User: A tryptophan, with phenylalanine, arginine and tyrosine nearby on the same helix, marks this site on Drosophila guanine nucleotide-releasing factor 2 (C3G).

The target sequence is: KSLEIAEQMTLLDAELFTKIEIPEVLLFAKDQCEEKSPNLNKFTEHFNKMSYWARSKILRLQDAKEREKHVNKFIKIMKHLRKMNNYNSYLALLSALDSGPIRRLEWQKGITEEVRSFCALIDSSSSFRAYRQALAETNPPCIPYIGLILQDLTFVHVGNQDYLSKGVINFSKRWQQYNIIDNMKRFKKCAYPFRRNERIIRFFDNFKDFMGEEEMWQISEKIKPR

The starting minibinder, 102 residues long, is: SPEIQDALERLRQAIDKLEEALRELSKDPNDEAIELLKFAIEILDQAIQRLQNGDPEAIRLLKLALEWIEIALEFDPNDERIKKLADELERIADELSRILKQ

In silico complex, binder last:
């Protein structure tokens, strides 16, 4: 059931997101050292595993009608995720549907239009303006897209010196960092009111049977030869 | 005002204690917490300057310093000295909000 699946995905994401500590995010933005950001690593790894699982689930189906049925189920799940402000899982699934091996397969026009519509939220051409607007209007509970938080903190770090001159602290740099961190902290504080279903949670916590990138391309090319 | 002079003295004492904590942290190569505490001290110095003139901007600066101290504390959450300083700064901010609202 698509709603229950979205709720359980969101509970798991929230547990992983809540464990991320602010020092981890700041240190990762500074030097990308995974040793100093273990909880962040688990969260981003889960994002990637979910995306690759969705791709694998679609590509393993030999029948085109079954592939379309599963894509439509993922679309329904994504609509629920958007309504509950789980942007992170929403984008993990979108990245799967918009991935090269999946996108190149011929889909019904309705599916193609839905995916294009979903991509508008994360359009990077105006510095993610649509997403930032949606996020600014969002009240907790929410799971934001961690990739943009990390990108913003990295840009602030790379684009600004800690000191403007000897002994003169760069307040602008720290103010920008504070605003990003404060927004993240606001979302860490609020829990989702869903009941745990341990069977579904355990499934998503134990992603094991998904394909590598080369295998996915090989299967995609077998389905639709160049 | 006697309430403002009390707040000024308490802020100066907090800076002194933060500098003492900073010297202890400087024995450890965790540079990011050190830089955050240095930044918080600079904000507190600016808050003192504003408060000497009765400028309510002092409250915003004090709250900003507190936020950065709390972030620095997350690098070592069990530092009781910094926890106590954060609590005192919050009390000062609350008192100043009442005093300077008028």
């Amino acid at each position: 059931k698509s709603l229950e699946i979205a709720e359980q995905m969101t509970l798991l994401d929230a547990e992983l997101f809540t464990k991320i500590e602010i020092p981890e995010v700041l240190l990762f933005a500074k030097d990308q050292c995974e040793e100093k950001s273990p909880n962040l690593n688990k969260f981003t790894e889960h994002f990637n595993k979910m995306s690759y699982w969705a791709r694998s689930k679609i590509l393993r189906l030999q029948d085109a009608k079954e592939r379309e049925k599963h894509v439509n189920k993922f679309i329904k799940i994504m609509k629920h995720l958007r309504k509950m402000n789980n942007y992170n899982s929403y984008l993990a699934l979108l990245s799967a549907l918009d991935s090269g091996p999946i996108r190149r397969l011929e889909w019904q026009k309705g599916i193609t239009e839905e995916v294009r519509s979903f991509c508008a939220l994360i359009d990077s051409s105006s510095s993610f303006r649509a997403y930032r607007q949606a996020l600014a209007e969002t009240n907790p509970p929410c799971i934001p897209y961690i990739g943009l938080i990390l990108q913003d903190l990295t840009f602030v770090h790379v684009g600004n010196q800690d000191y403007l001159s000897k002994g003169v602290i760069n307040f602008s740099k720290r103010w920008q960092q504070y605003n990003i961190i404060d927004n993240m902290k606001r979302f860490k504080k609020c829990a989702y009111p869903f009941r745990r279903n341990e069977r579904i949670i355990r499934f998503f916590d134990n992603f094991k049977d998904f394909m590598g990138e080369e295998e996915m391309w090989q299967i995609s090319e077998k389905i639709k030869p160049r | 005002s006697p309430e403002i002079q009390d707040a000024l003295e308490r802020l100066r004492q907090a800076i002194d204690k933060l500098e003492e904590a900073l010297r202890e942290l400087s024995k450890d190569p965790n540079d990011e917490a050190i830089e955050l505490l240095k930044f918080a001290i600079e904000i507190l110095d600016q808050a003192i300057q504003r408060l000497q003139n009765g400028d309510p901007e002092a409250i915003r600066l004090l709250k900003l310093a507190l936020e950065w101290i709390e972030i620095a504390l997350e690098f070592d959450p069990n530092d009781e000295r910094i926890k106590k300083l954060a609590d005192e700064l919050e009390r000062i901010a609350d008192e100043l909000s009442r005093i300077l609202k008028q």

How do they meet?

Reply: That tryptophan is target W175, which lies against binder L64. Binder helix 2 covers target I169, F171 and R174, while helix 3 runs past target Y178 and I181 to I22, P23 and L27. The structures and the effects on binding all come from computer modelling, not measurement. Each design is compared with the template, the best design so far.

User: What happens with E35F, E42F and W68N?

Reply: Predicted affinity decreases, and the edits are dropped. In the template, binder E35 hydrogen-bonds to target Y163, binder E42 rests on target I169, and binder W68 spreads over target R174, Q177, Y178 and I181. The new design cannot be placed reliably. Losing the broad tryptophan ring is a plausible cause, though either phenylalanine could contribute.

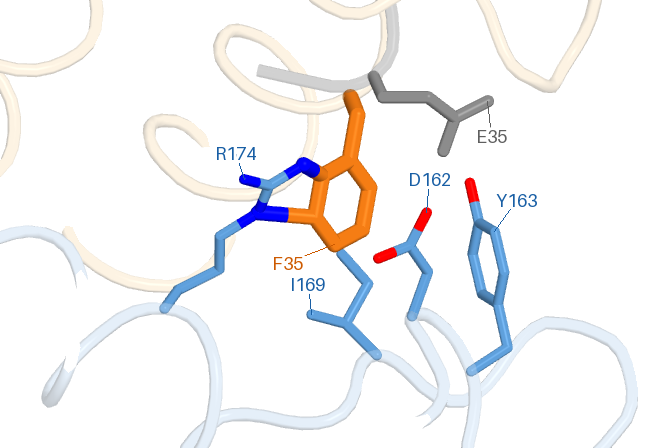
Binder E35F with target D162, Y163, I169 and R174, showing the old side chain in gray, the new in orange and target residues in blue. Dashes in these pictures mark polar contacts in a single prediction; some don't hold up in repeat predictions, and the text doesn't count them.

User: What about Q46V and F75M?

Reply: The design performs about the same in silico, so the template stays. On helix 2, valine touches target F171 as glutamine does. On helix 3, methionine takes over phenylalanine's contacts with target P23 and L27, suggesting that this nonpolar patch does not require a ring.

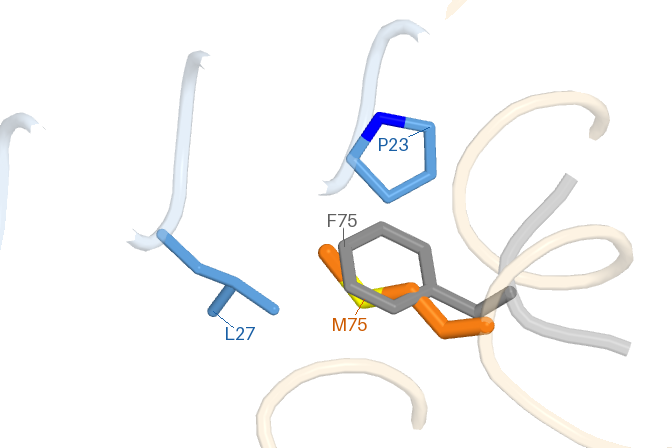
Binder F75M with target P23 and L27.

User: And L36M, F39W and I43M, all on helix 2?

Reply: This design outperforms the template in silico and replaces it. Binder position 36 goes from grazing target R174 to grazing L26. Binder W39 keeps target I169 and R174 but gives up F171, while binder M43 keeps target F171 and adds R174. Binder L61 also reaches target F171. A broader ring and a flexible methionine may fit better around the arginine's long side chain, but no single edit can take the credit.

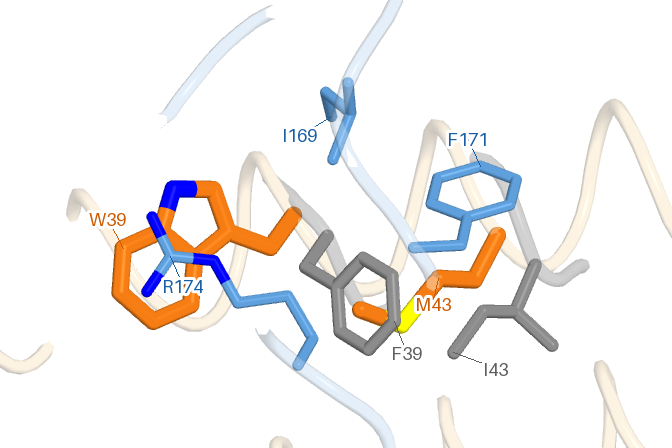
Binder F39W and I43M with target I169, F171 and R174.

User: What does E42L do?

Reply: Predicted affinity is essentially unchanged, and the edit is not kept. The helix 2 glutamate leans on target I169, whereas leucine only brushes target Y163. Extra hydrophobicity here seems to find little to cover.

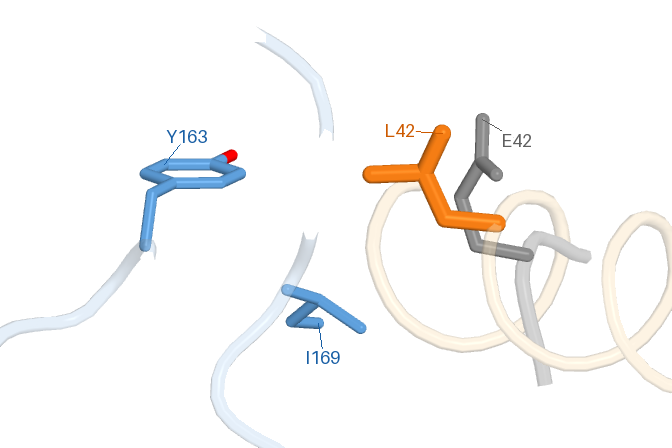
Binder E42L with target Y163 and I169.

User: How do E35Y, M36L and M43I fare?

Reply: They are predicted to diminish binding sharply and are discarded. In the template, binder E35 has no stable partner, binder M36 skims target L26, and binder M43 lies on target F171 and R174. No dependable complex emerges after the edits. Undoing the methionines may cost packing, but this is also another design with an aromatic at binder position 35, and the effects cannot be separated.

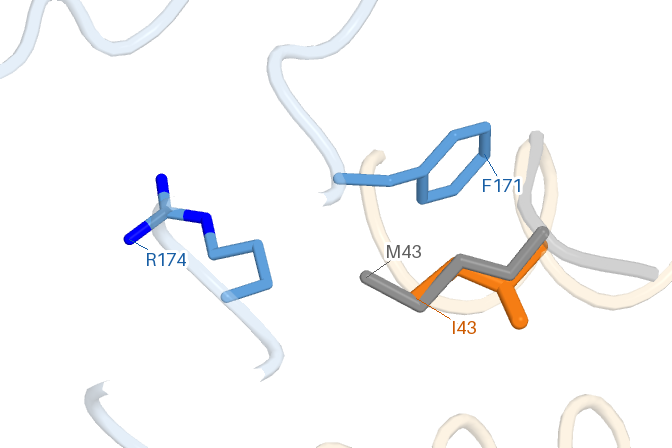
Binder M43I with target F171 and R174.

User: What about E67L on helix 3?

Reply: Predicted affinity increases greatly, and this becomes the template. The glutamate touches target Y178 and forms a salt bridge with K185, but sits near the target's negatively charged D182. Leucine nestles against target Y178, I181 and K185. Elsewhere, binder W39 gains a hydrogen bond to target Y163, and binder L64 reaches target F171. Better nonpolar packing and relief from charge repulsion probably outweigh the lost salt bridge.

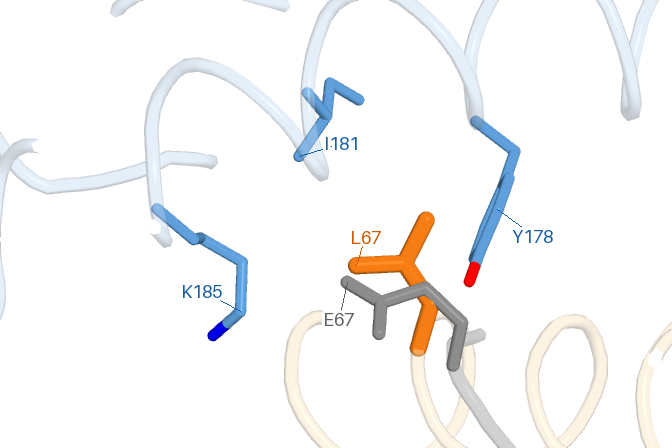
Binder E67L with target Y178, I181 and K185.

User: And E20K with L85F?

Reply: The pair underperforms in silico and is left behind. Neither position, on helices 1 and 4 respectively, holds a target contact before or after. Yet binder E42 and L64 lose target F171, and binder E74 loses a hydrogen bond to the backbone of target I22. The bulkier phenylalanine might shift the binder's helices, though that is only an inference.

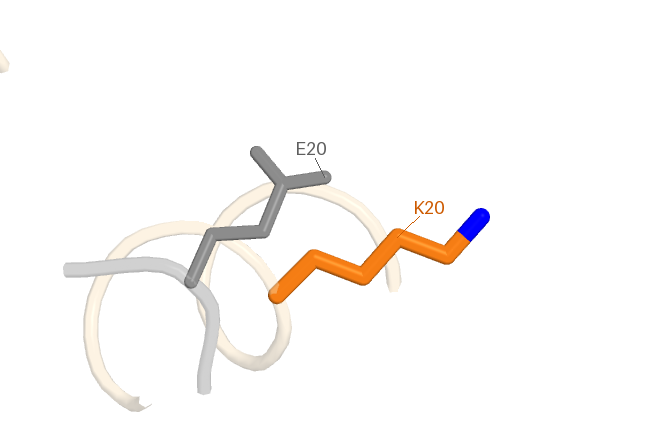
Binder E20K, with the old binder overlaid on the new pose and no target residue near enough to draw.

User: What do R10E, R12K and E20K do?

Reply: Predicted affinity decreases slightly, so the template stands. These helix 1 positions have no lasting target contact with either set of side chains. Binder E42 and L64 again lose target F171, and binder E70 loses its salt bridge with target K185, so any effect appears indirect.

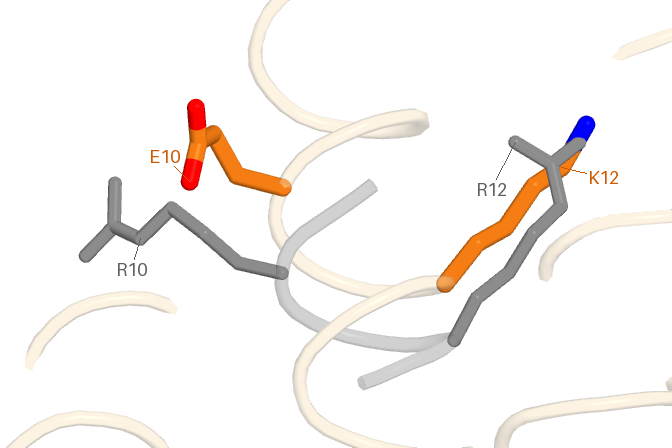
Binder R10E and R12K, with the old binder overlaid on the new pose and no target residue in range.

User: How about Q13E, E20K and N78R?

Reply: Together they are predicted to boost binding slightly, and all three enter the template. Binder positions 13 and 20 on helix 1 and 78 in a loop do not engage the target steadily, before or after. Binder L67 even loses target I181, so the contacts do not explain the gain.

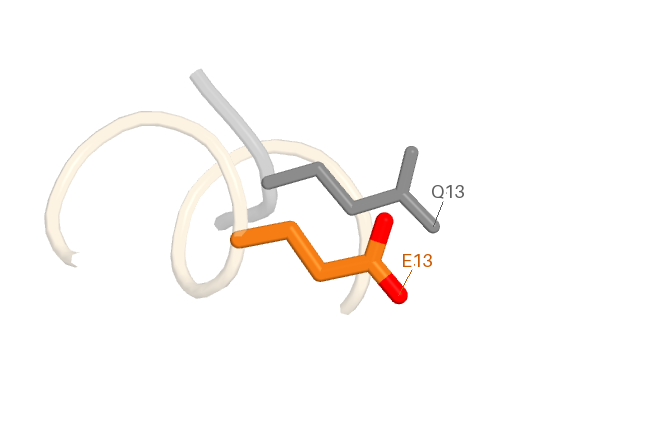
Binder Q13E, with no target residue close enough to show.

User: What comes of A7K and A14R?

Reply: Predicted binding holds about level, and neither is kept. Like the alanines, the long positive side chains on helix 1 find no consistent target partner. Elsewhere, gains and losses may offset each other: binder E32 gains a salt bridge with target K30, for example, while binder W39 loses its hydrogen bond to target Y163.

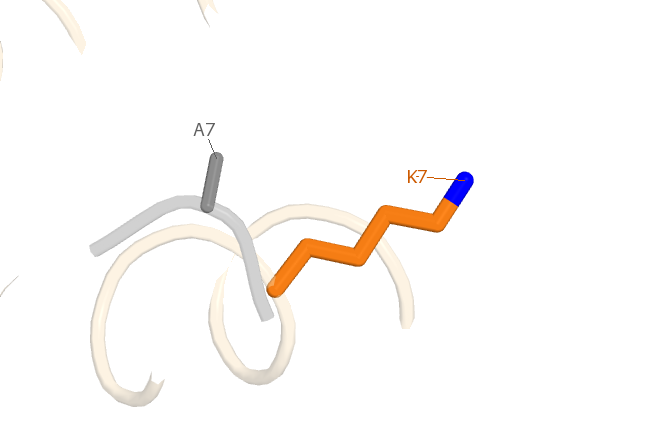
Binder A7K, with the old binder superimposed on the new pose and no target residue nearby.

User: And binder A21E?

Reply: It roughly matches the template in silico and is not adopted. Neither alanine nor glutamate at this helix 1 position settles against the target. Binder L67 regains target I181, while binder E32 loses target L27.

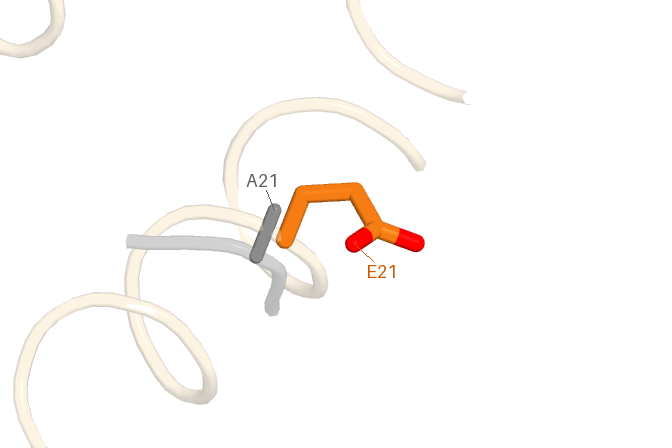
Binder A21E, with no target residue within drawing range.

User: What does D76N do?

Reply: Predicted affinity hardly moves, leaving the template in place. This loop position lacks a stable target contact with or without its charge. Binder E32, L61 and L67 gain contacts with target K30, W175 and I181 respectively, to no evident benefit.

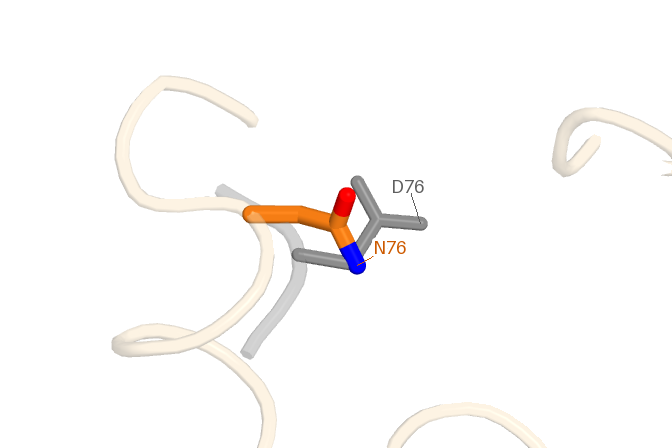
Binder D76N, with no target residue near enough to appear.

User: What if R12K, A21E and D76N are combined?

Reply: The combination underperforms in silico and is set aside. None of these binder positions steadily touches the target in either form. The contacts gained with D76N recur, but binder I71 loses target I181 and binder F75 loses target L27, which may explain the decline. R12K is never tried alone, so either it or the combination could be responsible.

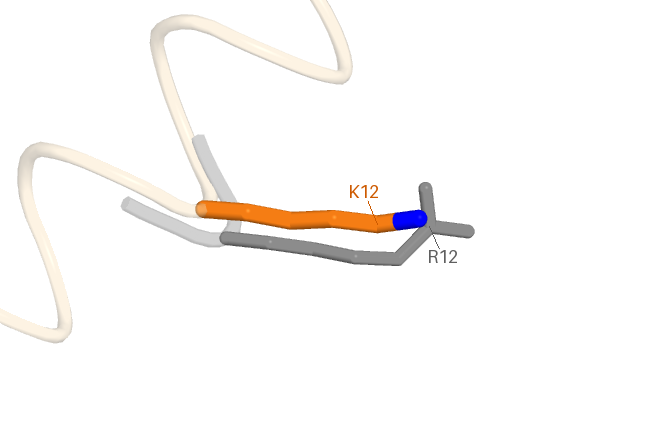
Binder R12K, with no target residue close enough to draw.

User: What about I71W on helix 3?

Reply: Predicted affinity decreases steeply, and isoleucine stays. In the template it fits among target I22, L26 and I181, whereas the tryptophan design has no trustworthy placement. The likely reason is that this space is too tight for the large ring.

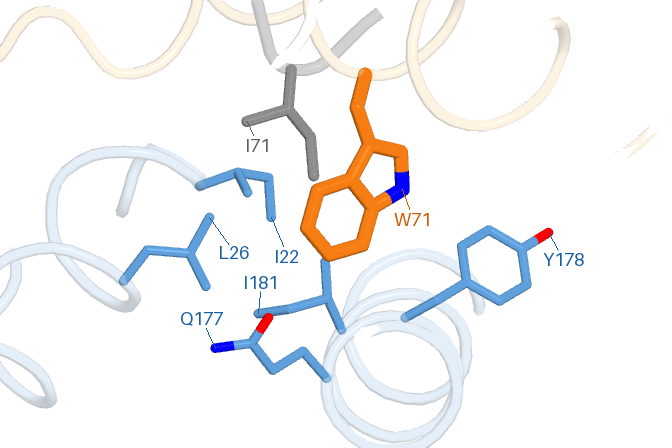
Binder I71W with target I22, L26, Q177, Y178 and I181.

User: Which design is best overall?

Reply: The one carrying Q13E, E20K, L36M, F39W, I43M, E67L and N78R. It far outperforms the start in silico, although its interface is predicted with only moderate confidence.

Its sequence is: SPEIQDALERLREAIDKLEKALRELSKDPNDEAIEMLKWAIEMLDQAIQRLQNGDPEAIRLLKLALLWIEIALEFDPRDERIKKLADELERIADELSRILKQ

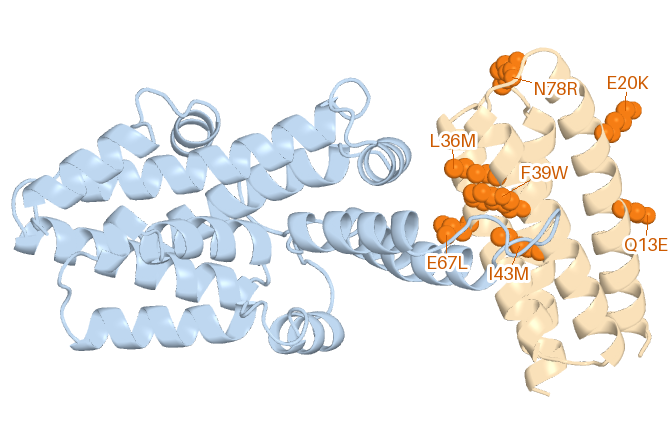
The final complex, with the target in pale blue, the binder in pale orange and side chains that differ from the start as orange spheres.

User: What does this target want from a binder?

Reply: The predictions favor a largely nonpolar face on helices 2 and 3. The clearest preference is for leucine over glutamate at binder position 67, beside target Y178 and K185. Binder M36, W39 and M43 are favored as a set, with the latter two covering target I169, F171 and R174. Binder L61, L64 and W68 line the helix bearing target W175, and binder I71 supplies a compact aliphatic side chain among target I22, L26 and I181. Binder position 75 appears to accept phenylalanine or methionine. Among the polar contacts, binder E35 hydrogen-bonds to target Y163 and binder E74 pairs with target K185.

The predictions argue against tryptophan at binder position 71. Less certainly, because those edits come in groups, they also disfavor replacing binder W68 with a small polar residue or placing an aromatic at position 35. Edits away from the binding face offer a slight predicted gain at best, and some combinations diminish predicted binding.